Q: What surface does this nanobody cover?

A: A mostly helical patch, with adjoining loops, on a TetR transcriptional regulator from Eisenbergiella tayi that contains a Firmicutes-type C-terminal domain. All structures and binding effects here are computed, not measured.

Q: Both chains are numbered sequentially. The target is: MFRIYSEHQNGKFYLSPYTDIMIDNDKLLIRQTLFNCIIKINCKPAWAQELLELLYMGVGEQVLLAYFKQNMSAEEAQKTVNNWLRMGVLE

The starting nanobody is: QVQLQESGGGLVQAGGSLRLSCTASGRTFSILVMGWFRQAPGKDREFVAAIGRYGVTLDNAGSVKGRFTISRDNAKNTVYLQMNSLKPEDTAVYYCAAITRGNRDPESDFNYWGQGTQVTVSS

Folding the sequences together gives this model.
């Protein structure tokens, strides 16, 4: 089995408290305030609002990937989760 | 707490349609996502579809894509699964499930479950 053991132990993804959020009619912008990097996702406000509510309380990888796959391919969704982790947007 | 009650299951011939309902009661304001899973005998429980409070839907893209539609009536705290073009392979117990605020289970997002409703699709 080649699964990362930390996925099992962590269980949930959270939005970093060091983020500033803007949602408008066609995008979600997130600025990671410690590292000063910016993420943009083209999306509807409903998608952004639901994602952020889930990340506030903590959400598992499968549900998180399902949300990203609404706006991108499965490969892009996985890269996005990995990138958000690396950039300190997800914890 | 939240309670989920499924209805609408039954026996239907292949090619037919069936609509499942799941009504939530209790602290329904805490519900973020409602959805459906199914479990056929001898198989693992399988995600079918879910819908959030703002109307974002999540579907299993595999064998159910295009045949099943999820919808939600927030005023009635009810979610519906419209199942069309049913196949014998859709035979399973269908479970309503919810993701709520205050979920403390580190291993599962869906923290409330109904008791299930049997769907049987005959050839």
């Amino acid at each position: 089995m080649f699964r990362i053991y930390s996925e099992h132990q962590n269980g949930k993804f959270y939005l970093s408290p060091y983020t500033d959020i803007m949602i408008d009619n066609d995008k979600l912008l997130i600025r990671q305030t410690l590292f000063n990097c910016i993420i943009k996702i083209n999306c509807k406000p409903a998608w952004a609002q639901e994602l952020l509510e889930l990340l506030y309380m903590g959400v598992g990888e499968q549900v998180l990937l399902a949300y990203f796959k609404q706006n991108m391919s499965a490969e892009e969704a996985q890269k996005t989760v990995n990138n958000w982790l690396r950039m300190g947007v997800l914890e | 707490q939240v309670q989920l009650q499924e209805s609408g299951g039954g026996l239907v011939q292949a090619g037919g349609s069936l609509r499942l309902s799941c009504t939530a009661s209790g602290r329904t304001f805490s519900i973020l996502v409602m959805g459906w899973f199914r479990q056929a005998p001898g198989k693992d429980r399988e995600f079918v579809a879910a819908i959030g409070r703002y109307g974002v839907t999540l579907d299993n893209a595999g064998s159910v894509k295009g045949r099943f539609t999820i919808s939600r009536d927030n005023a009635k705290n009810t979610v519906y699964l419209q199942m069309n073009s049913l196949k014998p392979e859709d035979t399973a117990v269908y479970y309503c499930a919810a993701i709520t605020r205050g979920n403390r289970d580190p291993e599962s997002d869906f923290n409330y479950w109904g008791q299930g409703t049997q769907v049987t699709v005959s050839s």

What does V56N do in CDR2?

A: Predicted affinity decreases sharply. Val56 nestles against target Ala46, Trp47, Glu50 and Tyr67, with a backbone hydrogen bond to Glu50. The mutant has no reliable pose; a polar amide probably suits this largely nonpolar spot poorly.

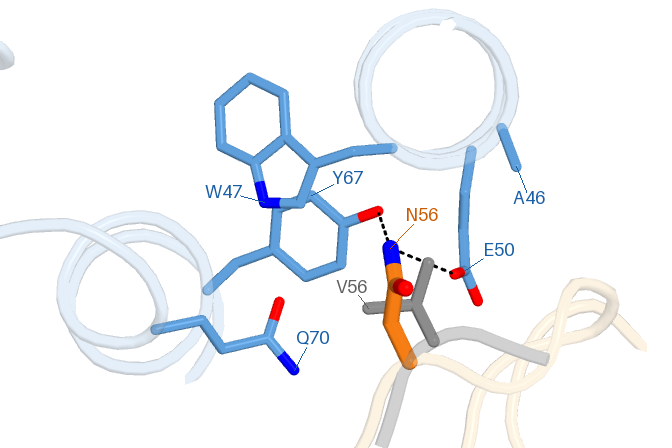
V56N, with the old side chain gray, the new one orange, and target Ala46, Trp47, Glu50 and Tyr67 blue. Each close-up shows one of several predicted models, with close polar atoms joined by dashes; the text follows the consensus of the predictions, so the two can differ.

Q: And I99V, in CDR3?

A: It ranks far lower. Ile99 rests against target Met57 and Val63. Valine is a carbon shorter and may not reach as well, though its placement is uncertain.

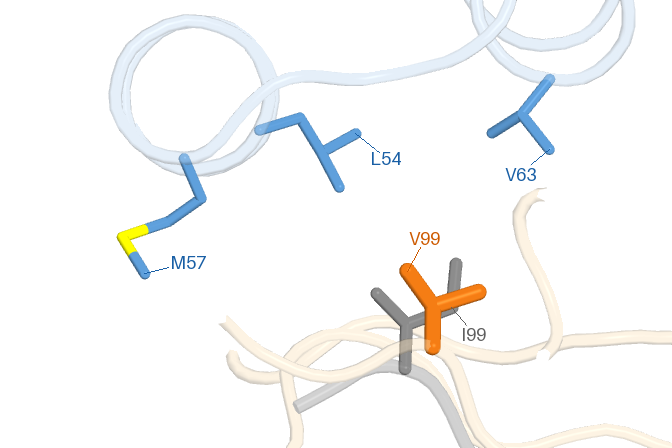
I99V beside target Leu54, Met57 and Val63.

Q: What about R53P in CDR2 with R101S in CDR3?

A: The pair ranks higher and becomes the baseline. Arg53 only grazes target Glu50 and Glu53, whereas proline settles against Glu50. Ser101 trades arginine's salt bridge to target Glu53 for contact with Met57. This mutant alone cannot show which replacement helps.

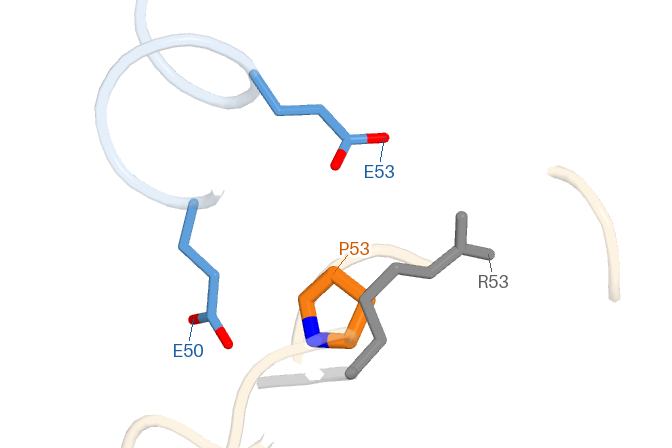
R53P with target Glu50 and Glu53.

Q: How does P106Y fare in CDR3?

A: The calculation strongly disfavors it. Pro106 lies against target Asn10, while tyrosine's contacts are unresolved. Losing proline's rigidity may loosen the loop.

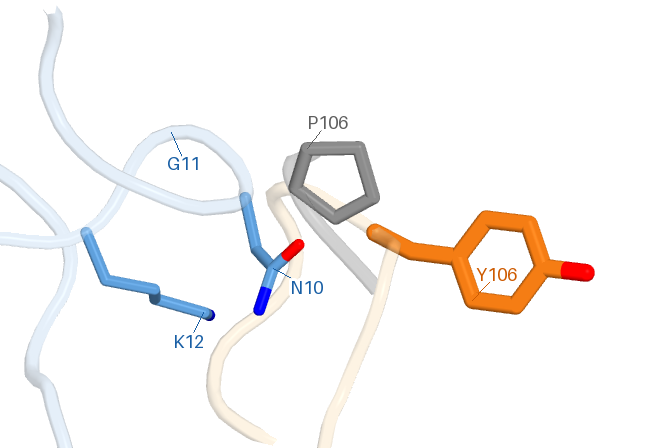
P106Y near target Asn10, Gly11 and Lys12.

Q: What happens with Y54V in CDR2?

A: Predicted affinity is much lower. Tyr54 spreads over target Ala46, Gln49 and Glu50, making a backbone hydrogen bond to Glu50. No dependable pose emerges with valine, which is probably too small to cover that stretch of helix.

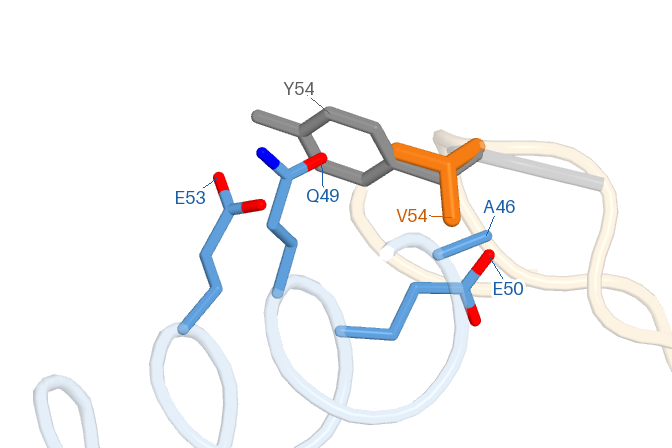
Y54V laid onto the baseline pose, with target Ala46, Gln49, Glu50 and Glu53.

Q: And D109N, in CDR3?

A: It is predicted to diminish binding greatly. Asp109 forms a salt bridge with target Lys12, contacts Val59 and Val63, and hydrogen-bonds to the Gly60 backbone. Asparagine is similar in size but neutral, so lost charge is the likely cause, although the mutant's pose is uncertain.

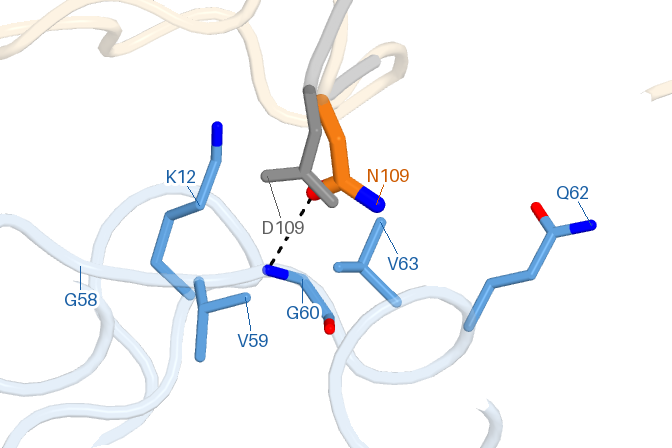
D109N among target Lys12, Val59, Gly60 and Val63.

Q: What does L58I do in CDR2?

A: It ranks lower. Leu58 fits against target Ala66, Tyr67 and Gln70. Isoleucine, which cannot be placed reliably, is just as large and greasy but branches nearer the backbone, suggesting that shape matters.

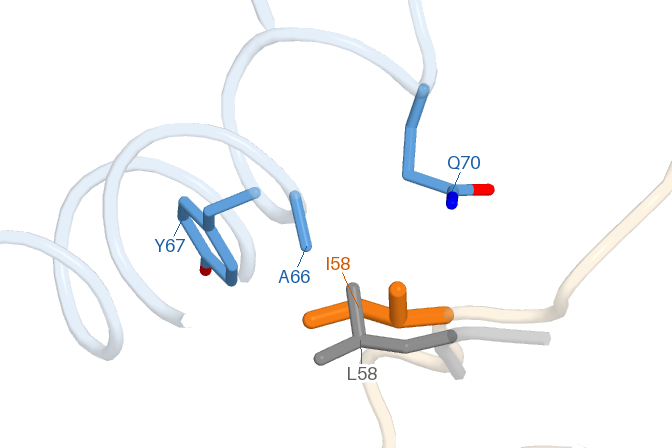
L58I beside target Ala66, Tyr67 and Gln70.

Q: How about S108R in CDR3?

A: Predicted affinity decreases steeply. Ser108 makes a backbone hydrogen bond to target Lys12. The mutant's interface is unresolved, but a long, charged side chain might disturb the loop shape supporting that bond.

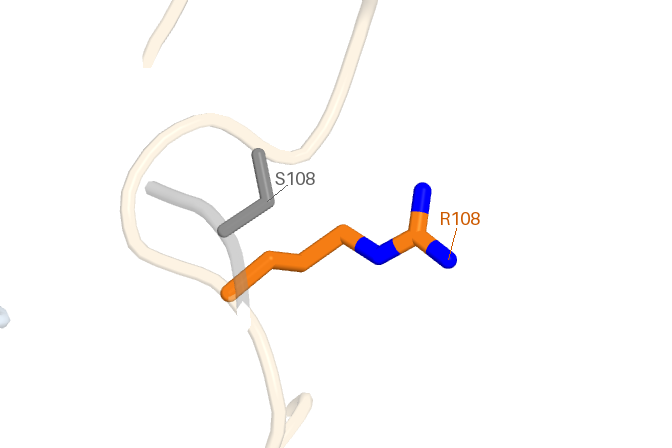
S108R, with no target residue close enough to be drawn.

Q: What if G52M in CDR2 accompanies N103I in CDR3?

A: That mutant ranks far lower and lacks a trustworthy pose. Gly52 skims target Glu50 and Tyr67, and Asn103 brushes target Lys12. Methionine may crowd the interface, or isoleucine may upset CDR3; their effects cannot be separated.

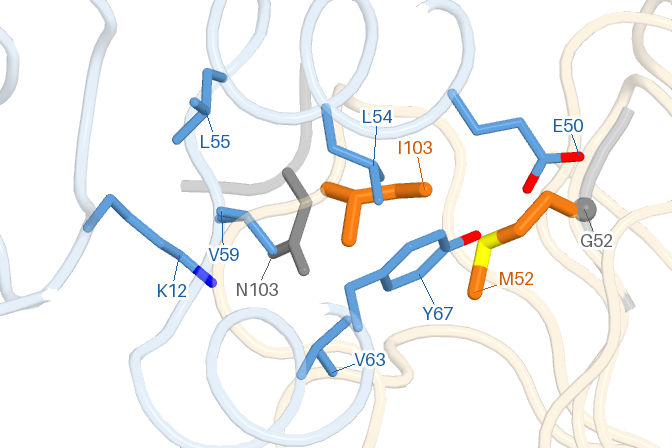
G52M and N103I laid onto the baseline pose, with target Lys12, Glu50, Leu54 and Tyr67.

Q: What comes of P106H?

A: Predicted affinity is lower. Histidine only grazes target Asn10, where proline sits snugly. Binder Asp105 and Ser108 lose their backbone hydrogen bonds to target Lys12, while binder Asn103 gains one. That rearrangement suggests proline holds the loop in position.

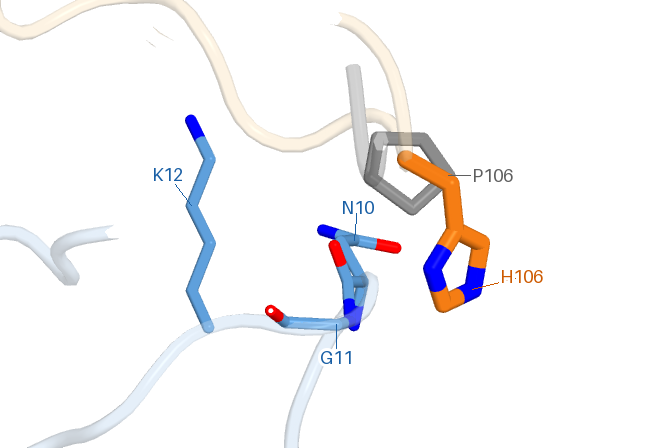
P106H near target Asn10, Gly11 and Lys12.

Q: And G52Y?

A: It is heavily disfavored by the calculation. Glycine, with no side chain, makes only light contact with target Glu50 and Tyr67. The mutant finds no convincing pose, plausibly because there is no room for a ring.

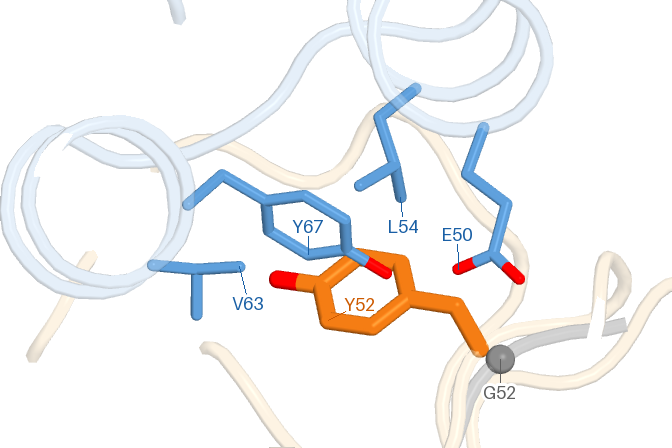
G52Y laid onto the baseline pose, with target Glu50, Leu54, Val63 and Tyr67.

Q: What does the reversal S101R do?

A: It is predicted to boost binding and becomes the baseline. Serine's contact with target Met57 gives way to the restored salt bridge with Glu53, so pairing that negative charge appears more valuable. Only R53P now differs from the start, which credits the earlier gain to proline.

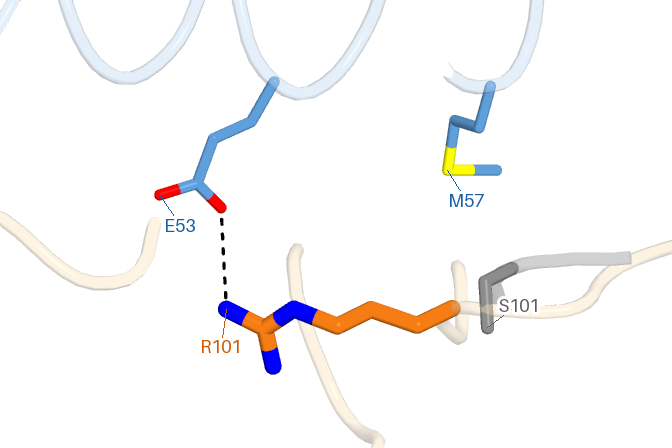
S101R with target Glu53 and Met57.

Q: How does V56T compare with that baseline?

A: It ranks much lower. Valine's contacts with target Ala46, Trp47, Glu50 and Tyr67 give way to an uncertain pose. Threonine keeps the shape but swaps a methyl for a hydroxyl, again suggesting that polarity is unwelcome.

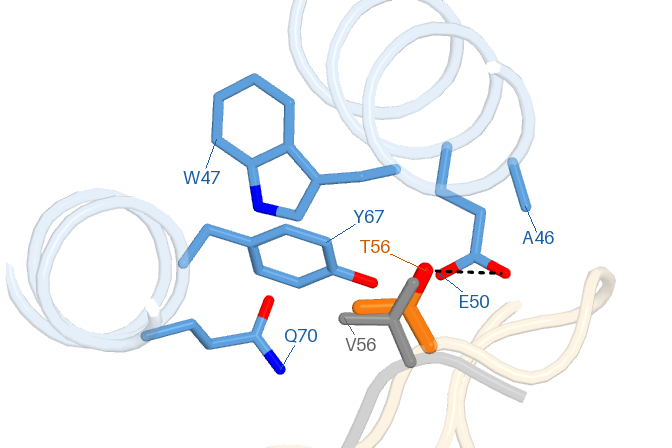
V56T among target Ala46, Trp47, Glu50 and Tyr67.

Q: What about L58Y?

A: Predicted affinity decreases greatly. In this baseline, Leu58 leans on target Ala66 and Tyr67. Tyrosine has no clear placement and may be too bulky to lie against that helix.

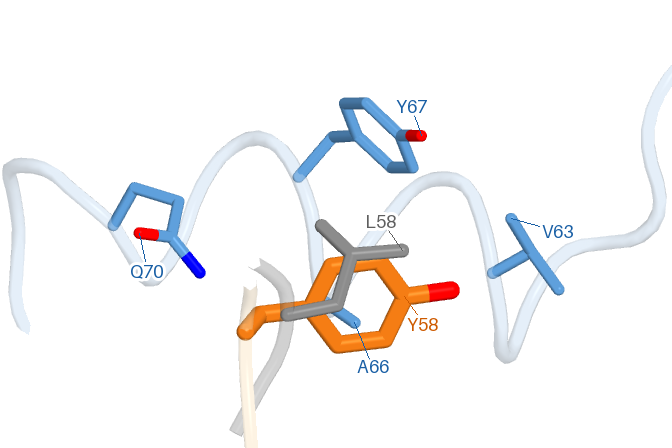
L58Y beside target Val63, Ala66, Tyr67 and Gln70.

Q: And V56G together with L58A?

A: The calculation strongly disfavors the pair. Val56 and Leu58 both touch target Tyr67 and nearby residues. Trimming them presumably strips away nonpolar contact, but the pose is unreliable and neither replacement can be singled out.

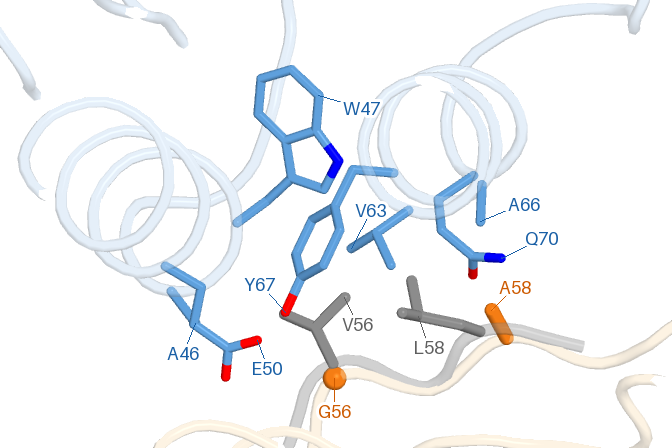
V56G and L58A laid onto the baseline pose, with target Trp47, Glu50, Ala66 and Tyr67.

Q: What does L58G do alone?

A: It ranks far lower, leaving the binding geometry in doubt. Glycine offers nothing to replace leucine's contact with target Ala66 and Tyr67, and may also make the backbone floppier.

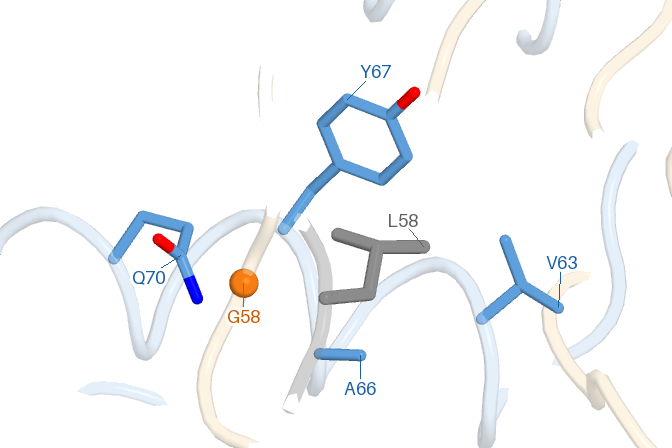
L58G laid onto the baseline pose, with target Ala66, Tyr67 and Gln70.

Q: How about L32Y in CDR1 with S108E in CDR3?

A: Together they are predicted to diminish binding sharply. Leu32 lightly touches target Glu53, Leu54 and Met57, while Ser108 has its backbone hydrogen bond to target Lys12. Both replacements add bulk, but without a credible pose the contacts cannot identify the cause.

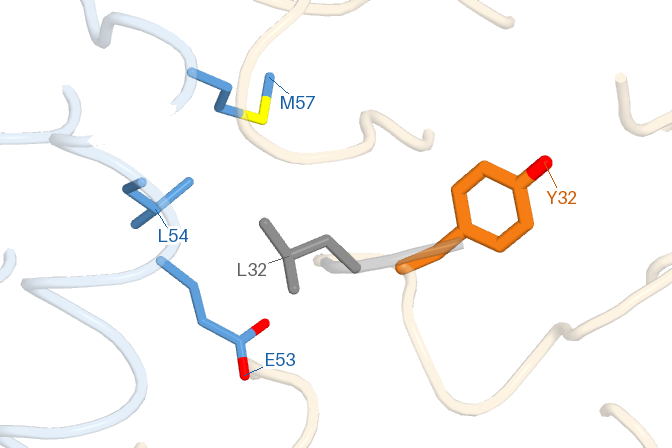
L32Y laid onto the baseline pose, with target Glu53, Leu54 and Met57.

Q: What happens with Y54S?

A: Predicted affinity is far lower. Tyr54 covers target Ala46, Gln49 and Glu50, and here also hydrogen-bonds to Glu53. Serine's contacts are unresolved; it keeps a hydroxyl but probably lacks the ring's surface and reach.

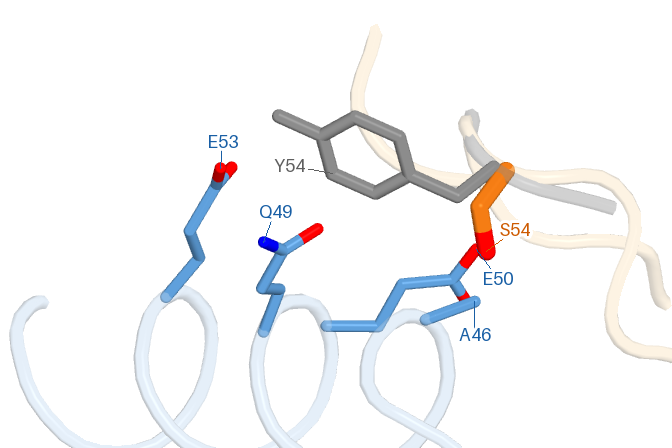
Y54S laid onto the baseline pose, with target Ala46, Gln49, Glu50 and Glu53.

Q: And E107D, in CDR3?

A: It is favored by the calculation and becomes the baseline. The side chain shortens and stays acidic. Neither version touches the target consistently, so contacts do not explain the gain.

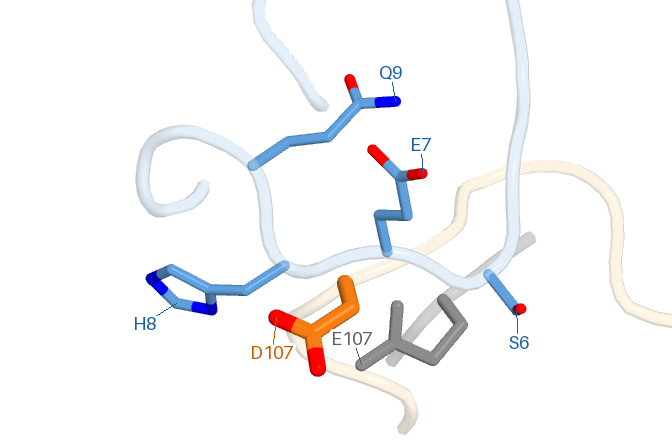
E107D with target Ser6, Glu7, His8 and Gln9.

Q: Which design is best overall?

A: The one carrying R53P and E107D, with Arg101 restored. It ranks far higher than the start, and its interface is predicted with confidence. Its sequence is: QVQLQESGGGLVQAGGSLRLSCTASGRTFSILVMGWFRQAPGKDREFVAAIGPYGVTLDNAGSVKGRFTISRDNAKNTVYLQMNSLKPEDTAVYYCAAITRGNRDPDSDFNYWGQGTQVTVSS

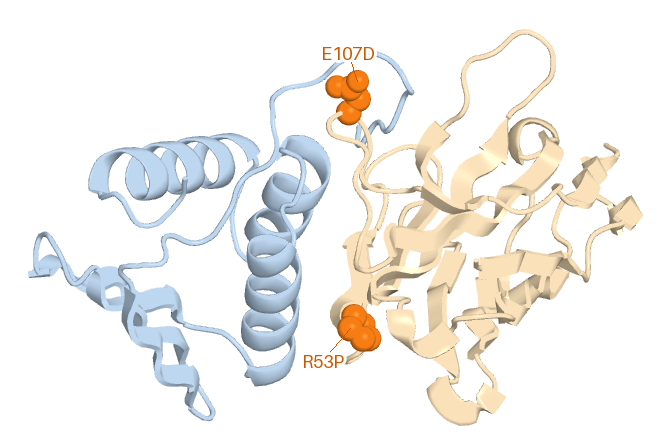
The final complex, with the target pale blue, the binder pale orange, and the R53P and E107D side chains as orange spheres.

Q: What does this target want from a binder?

A: Along the helices, the predictions favor a closely fitted CDR2: Pro53 against target Glu50, aromatic Tyr54 spanning target Ala46 to Glu53, and nonpolar Val56 and Leu58 around target Tyr67. Binder Gly55 and Thr57 add backbone hydrogen bonds to target Glu50 and Gln70, respectively. Nearby, hydrophobic Leu32 meets target Met57, and Ile99 meets target Val63.

In CDR3 they favor complementary charges, with Arg101 facing target Glu53 and Asp109 facing target Lys12. They also prefer rigid Pro106, the shorter acid Asp107 and small Ser108, in the stretch that makes backbone hydrogen bonds to that lysine.

On the binder, they disfavor bulk at position 52, small residues at 54, polarity at 56, reshaping 58, shortening 99, aromatic rings at 106, arginine at 108 and neutralizing 109.